# Side-chain substitutions in a minibinder directed against YlqD

A tyrosine marked the binding site on the *Brevibacillus* protein YlqD, where its aromatic ring joined leucine and isoleucine side chains on strands beside a glutamine-rich helix. An 81-residue minibinder was modelled against this surface. No experimental measurements were used, and all structures and binding effects were computational predictions.

Target sequence: MLTIYRSVQVKIIMTEAARAVLVDQYQRQIQQQKDEWQRWQFQAKKILADAKKKSAERYSLAQEKIAREERQRQEKLENLQYQLLQAEKLPIGSELDYQTVQSPVNIQVGDVWDEIMAGTEILIKDGRVHEIRQRT

Starting binder sequence: SPSLALMLRAAIVNQLLAQSEGNPAEDVAAEIRRQQEGLGVDVDAFVIPDPDDPDFVIIRVDLRRGDDLIIVTKEWPKDNQ

In silico complex, binder last:
Amino acid sequence: MLTIYRSVQVKIIMTEAARAVLVDQYQRQIQQQKDEWQRWQFQAKKILADAKKKSAERYSLAQEKIAREERQRQEKLENLQYQLLQAEKLPIGSELDYQTVQSPVNIQVGDVWDEIMAGTEILIKDGRVHEIRQRT
Amino acid sequence: SPSLALMLRAAIVNQLLAQSEGNPAEDVAAEIRRQQEGLGVDVDAFVIPDPDDPDFVIIRVDLRRGDDLIIVTKEWPKDNQ
């Protein structure tokens, strides 16, 4: 008899409570990004004014840096809005891959290798083990 | 036990890894860090060599909230460059 380790997939079942947490995460971050963008626009004007006092080259470099920052902020906001839409569409009962854990298993001569290494899944619902599923 | 918020972030990262198949590993790691920043957890994402298979790398994502840590990994073919 020999002990080896095999991977076990752990999944989360989507519930109303879980979806609400996910939606809240995106909604809060979207608002935070909007607020940060407004504050940053004020600072960008100061950066440009200071650079203009230094030289035309510094002004041009500051404009380029500001343009990159605006593009990055817009992309982040658009991604967050897309993620919120996807979270709102997740059906209750959907299974999400959460993590893989290692589980010990004892093997002996004559065991069927594919059965030992066939996936076992753990489904968690609201923080509790809901189902332990054997895959074929 | 990790909070529901942290568990859900780990699940979303796993989904993003699956959806990013075919892309270069370094690009995927960078995109995950950028997309997951500020969603209530601390995220770090990076690429390490696969010690068991020279044709693969591992994308590793560390998700932290307080004292809780969840590590998400996925093997990634090097020839997705």
């Amino acid at each position: 008899m020999l002990t080896i380790y095999r991977s076990v997939q752990v999944k989360i079942i989507m519930t109303e409570a879980a979806r609400a947490v996910l939606v809240d995460q995106y909604q809060r971050q979207i608002q935070q990004q909007k607020d940060e963008w407004q504050r940053w626009q004020f600072q960008a004007k100061k950066i440009l004014a200071d650079a203009k006092k230094k030289s035309a080259e510094r002004y041009s470099l500051a404009q380029e840096k500001i343009a990159r920052e605006e593009r990055q902020r817009q992309e982040k906001l658009e991604n967050l809005q897309y993620q919120l839409l996807q979270a709102e569409k997740l059906p209750i009962g959907s299974e999400l891959d959460y993590q893989t854990v290692q589980s010990p298993v004892n093997i002996q001569v004559g065991d069927v290798w594919d059965e030992i290494m066939a996936g076992t899944e753990i489904l968690i619902k609201d923080g509790r083990v809901h189902e332990i599923r054997q895959r074929t | 036990s990790p909070s529901l918020a942290l568990m859900l972030r780990a699940a979303i990262v796993n989904q993003l890894l699956a959806q990013s198949e075919g892309n270069p590993a370094e690009d995927v790691a960078a995109e995950i860090r950028r997309q997951q920043e500020g969603l209530g957890v601390d995220v770090d994402a990076f690429v390490i060599p696969d010690p068991d298979d020279p044709d693969f790398v591992i994308i590793r994502v560390d998700l932290r909230r307080g004292d809780d840590l969840i590590i998400v990994t996925k093997e990634w073919p090097k020839d997705n460059q």

In the starting complex, the binder's first helix made most of the contacts. Each design was built from, and compared with, the best sequence then available, termed the template.

## 1. Leucine 8 to glutamine

The variant with leucine 8 mutated to glutamine was predicted to bind more weakly than the template. Leu8, in the first helix, had packed against the target's Ala18, Val21 and Leu22, whereas the variant could not be placed reliably. These nonpolar neighbours probably offered a polar amide little compensation for leaving water.

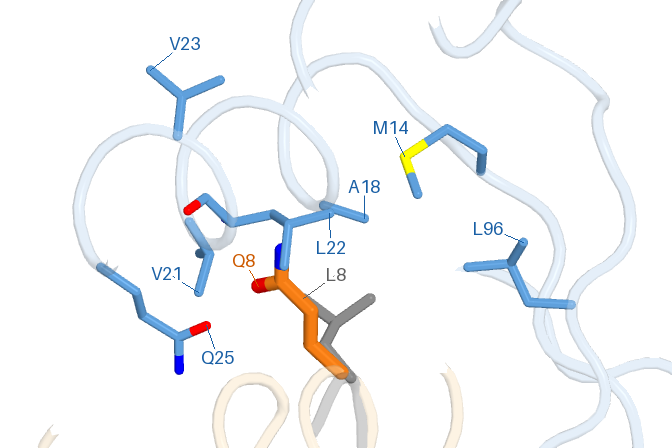
Leucine 8 to glutamine, overlaid on the template pose near target Ala18, Val21 and Leu22, with the old side chain gray, the new one orange and target residues blue. These views use one predicted model apiece and draw its polar contacts as dashes; the description keeps to bonds found in a majority of the models.

## 2. Glutamate 37 to arginine

Mutating glutamate 37 to arginine made for an essentially unchanged binder in the predictions. The loop glutamate had grazed target Gln29, and the arginine grazed target Gln32. Elsewhere, binder Ile12 and Leu39 gained packing on target Tyr26 and Arg28, respectively, while binder Arg9 lost its hydrogen bond to target Gln25. Such a peripheral position apparently tolerated charge reversal, and the template was retained.

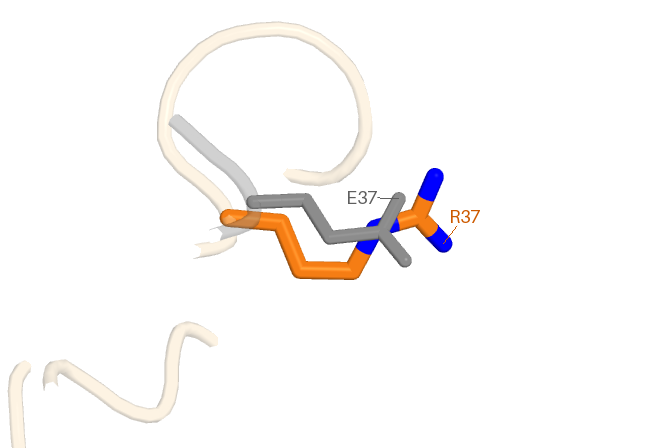
Glutamate 37 to arginine, with the old binder overlaid on the new pose and no target residue near enough to draw.

## 3. Alanine 11 to glutamate

Changing alanine 11 to glutamate hindered predicted binding. This first-helix alanine had rested on target Leu96, and its replacement left the binding orientation uncertain. A carboxylate was plausibly ill suited to lying beside that leucine and the target's acidic Asp97.

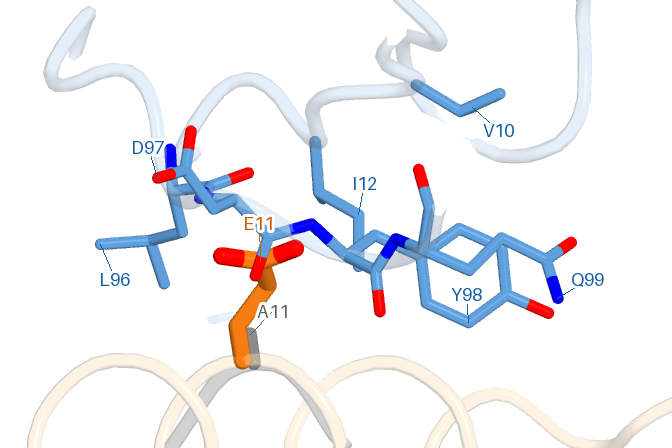
Alanine 11 to glutamate, overlaid on the template pose near target Leu96, Asp97 and Tyr98.

## 4. Alanine 10 to tyrosine

According to the model, mutating alanine 10 to tyrosine probably impaired recognition of the target. Ala10 had packed on target Tyr98, and no dependable arrangement emerged for the variant. Although aromatic rings can stack, the helix may have lain too close to the strand to admit a second ring.

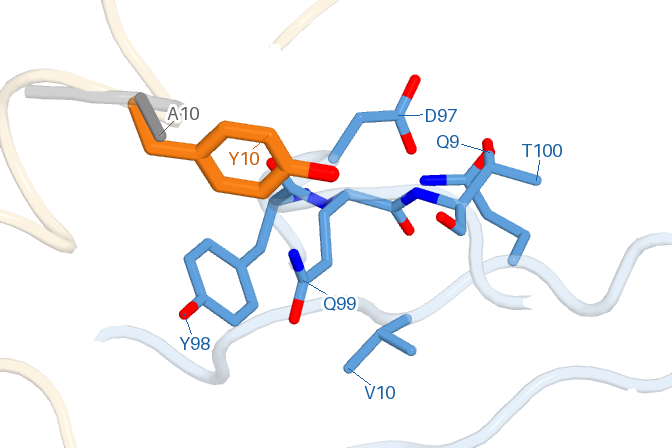
Alanine 10 to tyrosine, overlaid on the template pose near target Asp97, Tyr98 and Gln99.

## 5. Arginine 9 to alanine and glycine 38 to glutamine

With arginine 9 changed to alanine and glycine 38 to glutamine, the binder was expected to hold the target more loosely. Arg9, in the first helix, had hydrogen-bonded to target Gln25, while the loop residue Gly38 had only brushed target Gln29. The variant's position was unresolved. Either the shortened side chain or reduced loop flexibility could have been responsible.

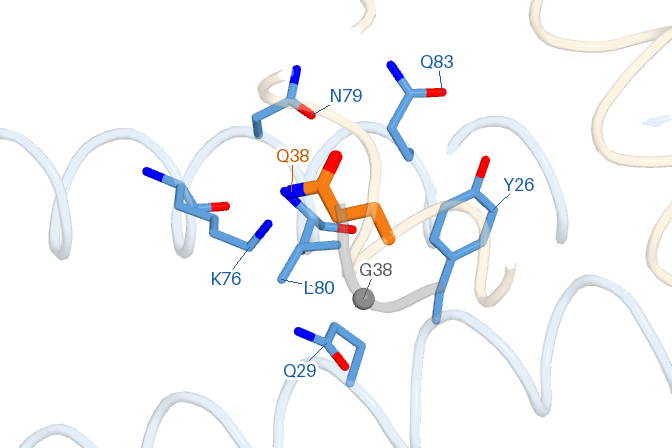
Glycine 38 to glutamine, overlaid on the template pose near target Tyr26, Gln29 and Lys76.

## 6. Arginine 34 to leucine and glutamate 37 to isoleucine

Mutating arginine 34 to leucine and glutamate 37 to isoleucine was computed to be detrimental. Arg34, in the second helix, had made marginal contact with target Lys76, as had Glu37 with target Gln29. The variant lacked a well-defined binding mode. Those faint contacts explained little, although two greasy side chains may have been unsuited to this polar edge.

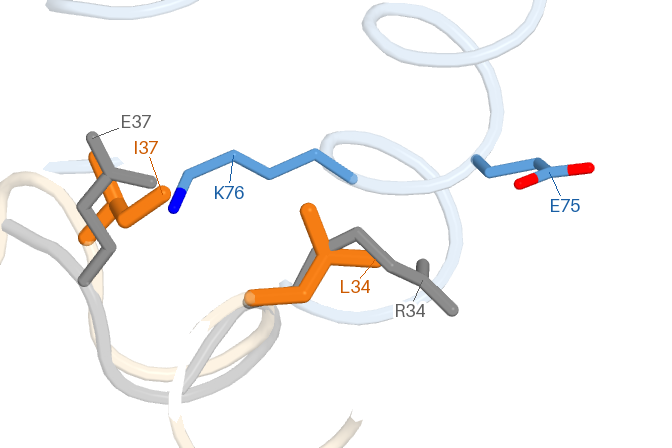
Arginine 34 to leucine and glutamate 37 to isoleucine, overlaid on the template pose near target Glu75 and Lys76.

## 7. Leucine 4 to lysine and methionine 7 to isoleucine

The design combining leucine 4 to lysine with methionine 7 to isoleucine had weaker predicted binding than the template. Leu4 had packed on target Ala18 and Val21, and Met7 on target Ile12, Tyr98 and Ile124. No trustworthy complex was obtained. Lysine brought charge to a nonpolar patch, and isoleucine branched close to the helix backbone, but their effects could not be separated.

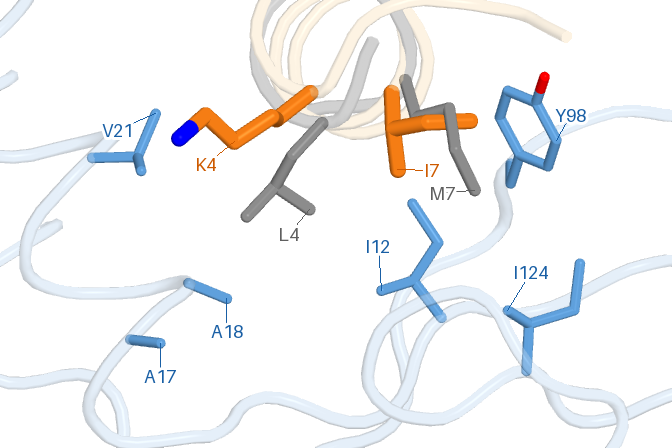
Leucine 4 to lysine and methionine 7 to isoleucine, overlaid on the template pose near target Ile12, Ala18, Val21, Tyr98 and Ile124.

## 8. Leucine 39 to serine

Mutating leucine 39 to serine made for a better predicted binder. The loop leucine had packed on target Gln25, Tyr26 and Gln29, of which serine retained only Gln29. However, the backbone of binder Gln35 gained a hydrogen bond to target Gln29, and binder Glu37 formed a salt bridge with target Lys76. The smaller side chain may have let the loop settle against this polar surface. This design became the template.

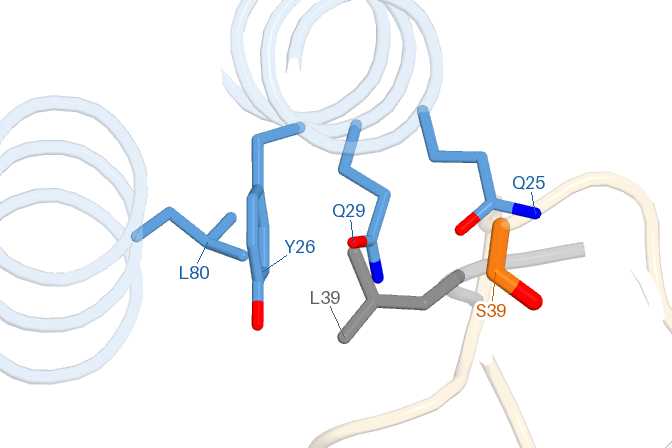
Leucine 39 to serine, beside target Gln25, Tyr26, Gln29 and Leu80.

## 9. Glutamine 36 to methionine

For this template, changing glutamine 36 to methionine severely hindered predicted binding. Gln36, in the second helix, had scarcely reached target Gln29, yet the variant could not be positioned with confidence. So slight a contact did not account for the loss.

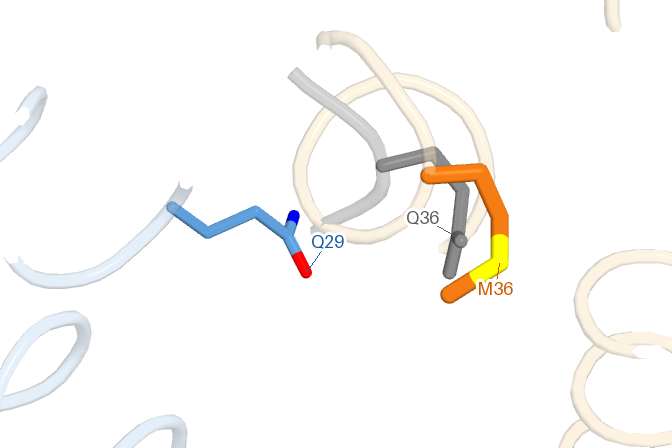
Glutamine 36 to methionine, overlaid on the template pose near target Gln29.

## 10. Leucine 8 to tyrosine and arginine 34 to glutamate

In the model, mutating leucine 8 to tyrosine and arginine 34 to glutamate greatly impaired recognition. In the template, Leu8 packed on target Ala18 and Val21, and the backbone of Arg34 hydrogen-bonded to target Lys76. The variant's placement was ambiguous. Tyrosine may have been too bulky or polar for the leucine's site, though the charge reversal could also have contributed.

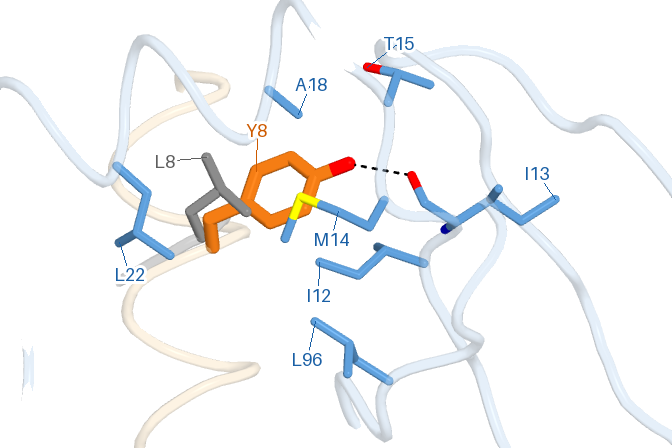
Leucine 8 to tyrosine, beside target Ile12, Ala18, Leu22 and Leu96.

## 11. Arginine 9 to glutamate and alanine 11 to arginine

With arginine 9 changed to glutamate and alanine 11 to arginine, the binder was predicted to engage the target more loosely. Glu9 preserved the hydrogen bond to target Gln25. Whereas Ala11 had only skimmed target Leu96, Asp97 and Tyr98, Arg11 packed on Leu96 and hydrogen-bonded to the Asp97 backbone.

The binder shifted, however. Its Leu4 exchanged target Val21 for Ala17, its Ile12 reached target Gln25, and its Glu31 formed a salt bridge with target Lys76. Binder Ala10 lost its packing on target Tyr98, and binder Asn14 its hydrogen bond to that residue's backbone. These losses around the tyrosine may have outweighed the gains.

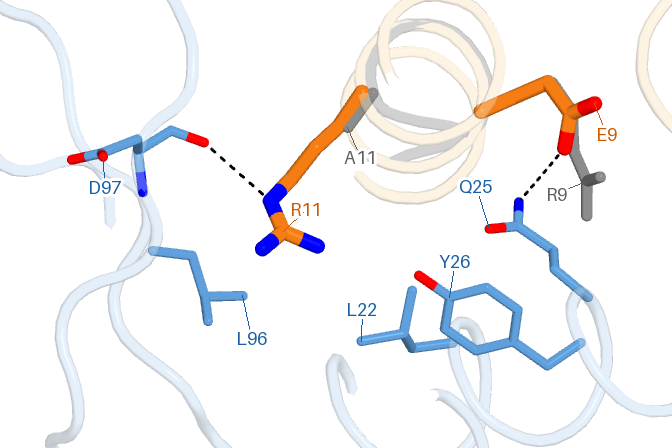
Arginine 9 to glutamate and alanine 11 to arginine, with the old binder overlaid on the new pose near target Gln25, Leu96 and Asp97.

## 12. Arginine 9 to serine

Mutating arginine 9 to serine alone was computed to be highly detrimental. Arg9 had hydrogen-bonded to target Gln25, and the variant gave no credible binding geometry. Serine was possibly too short to reach the glutamine, and its low helix propensity may have added to the cost.

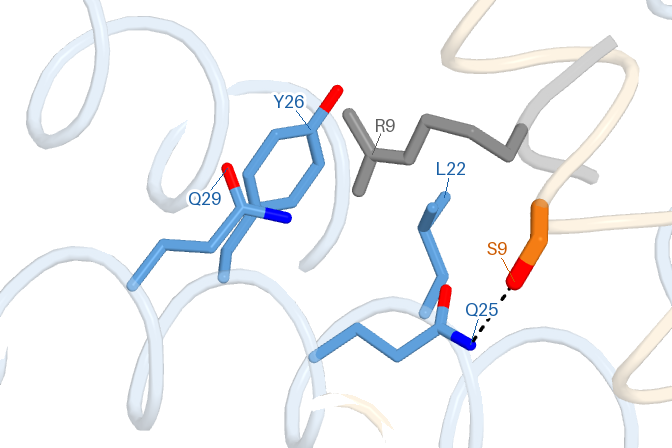
Arginine 9 to serine, beside target Leu22, Gln25, Tyr26 and Gln29.

## 13. Proline 2 to tyrosine

The variant with proline 2 changed to tyrosine was predicted to bind far more weakly than the template. Pro2 had only glancing contact with target Tyr98, and the variant's orientation remained in doubt. The contacts offered no clear explanation, although proline often helps to initiate a helix.

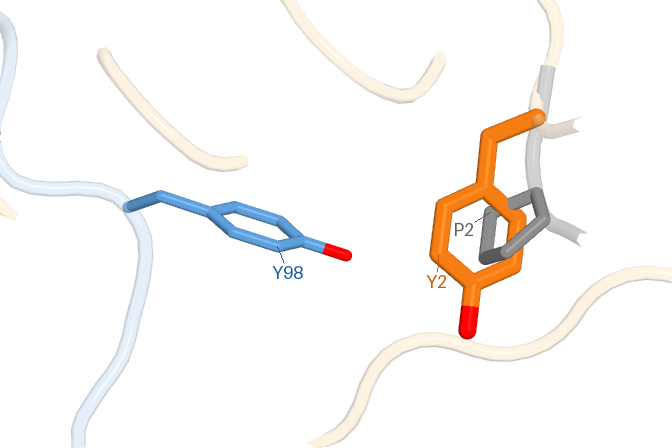
Proline 2 to tyrosine, overlaid on the template pose near target Tyr98.

## 14. Methionine 7 to glutamate

Mutating methionine 7 to glutamate made for a much worse binder in the predictions. Met7 had lain against target Ile12, Tyr98 and Ile124, whereas no convincing fit was found for the variant. Placing an unpaired charge in this hydrophobic cluster was the likely penalty.

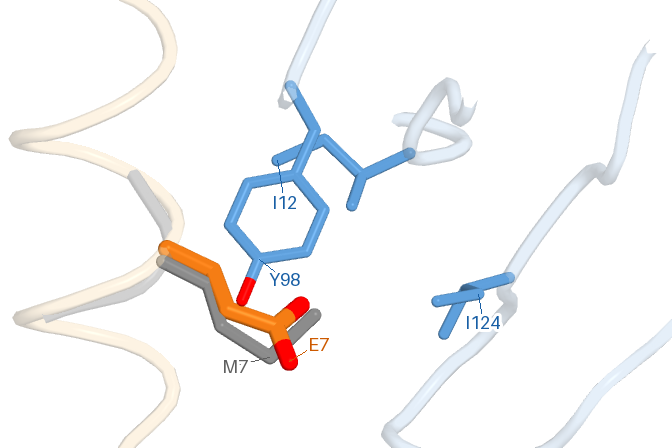
Methionine 7 to glutamate, overlaid on the template pose near target Ile12, Tyr98 and Ile124.

## 15. Glycine 38 to aspartate

Changing glycine 38 to aspartate hindered predicted binding. The glycine had lightly touched target Arg28, Gln29 and Gln32. Aspartate packed on Gln32 but brought its negative charge close to target Glu36. Repulsion, perhaps together with a less flexible loop, could explain the decline.

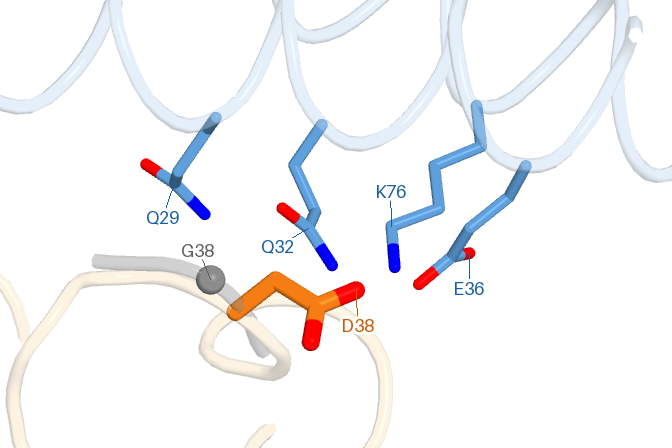
Glycine 38 to aspartate, beside target Gln29, Gln32, Glu36 and Lys76.

## 16. Alanine 11 to tryptophan

According to the model, mutating alanine 11 to tryptophan probably enhanced recognition. Where alanine had made only tenuous contacts, the indole packed on target Leu90, Leu96, Asp97 and Tyr98, and binder Leu8 regained target Leu22. The site apparently had room for a large side chain and, given the glutamate and arginine designs, seemed to prefer an uncharged one. Trp11 joined Ser39 in the template.

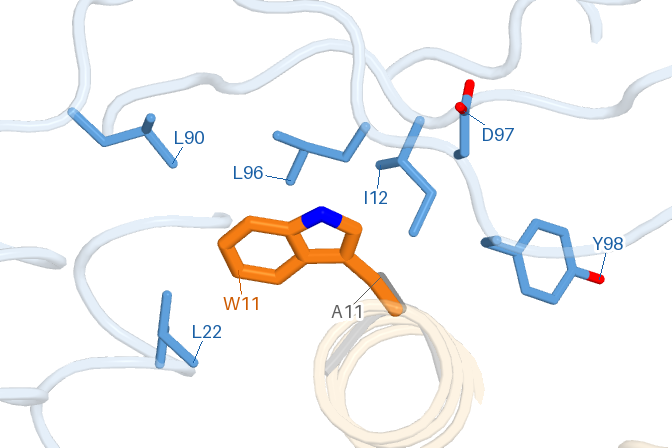
Alanine 11 to tryptophan, among target Ile12, Leu22, Leu90, Leu96, Asp97 and Tyr98.

## 17. Arginine 9 to isoleucine and glutamine 36 to methionine

With arginine 9 changed to isoleucine and glutamine 36 to methionine, the binder was expected to hold the target more tightly. Ile9 packed on target Gln25 in place of the hydrogen bond, while Met36, like the glutamine, hardly met target Gln29. Binder Leu4 gained target Ala17 and Asp126, and binder Leu8 gained target Ile12. Binder Trp11 lost its packing on target Asp97, and the backbones of binder Ala5 and Arg34 lost hydrogen bonds to target Gln25 and Lys76, respectively.

The hydrogen bond from position 9 thus appeared dispensable when a substantial side chain packed there. Met36 alone had been strongly unfavorable on an earlier template, but Ile9 was never tested separately, so neither could be credited individually. Both were carried forward.

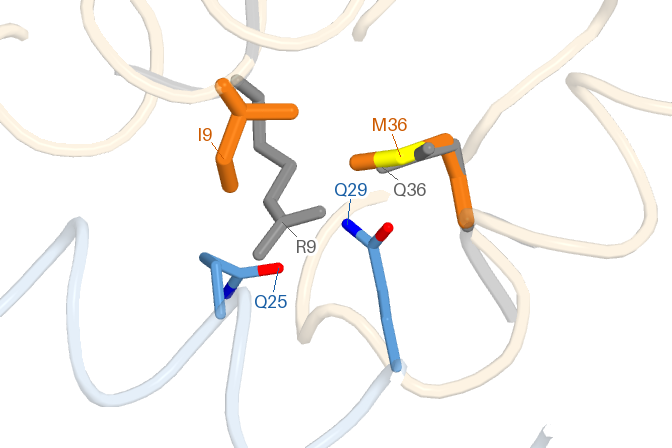
Arginine 9 to isoleucine and glutamine 36 to methionine, with the old binder overlaid on the new pose near target Gln25 and Gln29.

## 18. Methionine 7 to leucine

Mutating methionine 7 to leucine was computed to be beneficial. Leucine kept the packing on target Ile12, Tyr98 and Ile124. Binder Trp11 also reached target Ile12, and the backbones of binder Gln35 and Glu37 gained hydrogen bonds to target Arg28. The less flexible leucine may have seated the helix more firmly while keeping the cluster nonpolar. The mutation was retained.

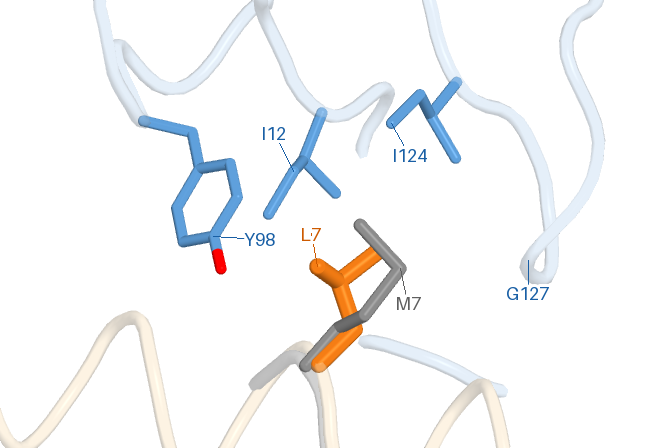
Methionine 7 to leucine, beside target Ile12, Tyr98, Ile124 and Gly127.

## Requirements of the YlqD surface

Design 18 was the best overall, with a confidently modelled interface and far better predicted binding than the starting sequence. It carried methionine 7 to leucine, arginine 9 to isoleucine, alanine 11 to tryptophan, glutamine 36 to methionine and leucine 39 to serine.

Final binder sequence: SPSLALLLIAWIVNQLLAQSEGNPAEDVAAEIRRQMEGSGVDVDAFVIPDPDDPDFVIIRVDLRRGDDLIIVTKEWPKDNQ

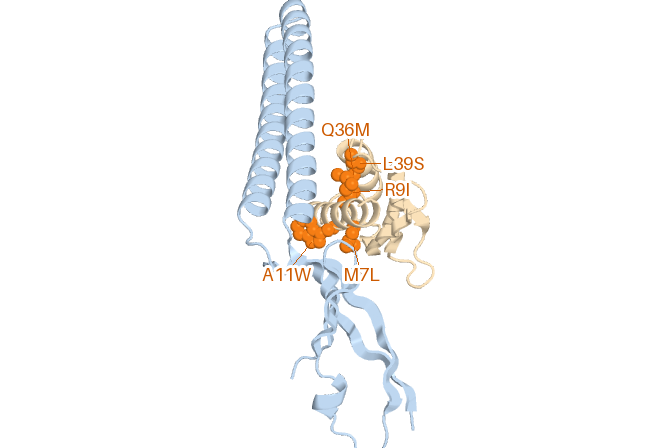
The final complex, with the target pale blue, the binder pale orange and side chains that differ from the start shown as orange spheres.

The predictions favored a hydrophobic face on the binder's first helix. Leucine suited position 7, against target Ile12, Tyr98 and Ile124, and position 8, against target Ala18, Val21 and Leu22. Position 11 favored tryptophan, which in the final complex packed on target Ile12, Leu22, Leu96 and Tyr98 and hydrogen-bonded to the Asp97 backbone. Binder Leu4, Ile9 and Ile12 extended this face, while a small Ala10 and the hydrogen-bonding Asn14 engaged target Tyr98.

At the polar edge, the predictions favored a small serine at binder position 39 and glycine at 38. The backbones of binder Gln35 and Glu37 hydrogen-bonded to target Arg28, and that of Ser39 to target Gln25. Binder Glu31 and Arg34 formed salt bridges with target Lys76 and Glu36, respectively, although Arg34 also lay near the like charge of Lys76.

The predictions argued against charge at binder positions 7 and 11, glutamine at 8, serine at 9, tyrosine at 2 or 10, and aspartate at 38 near target Glu36. Methionine at 36 was supported only in combination with Ile9 on the Trp11 template.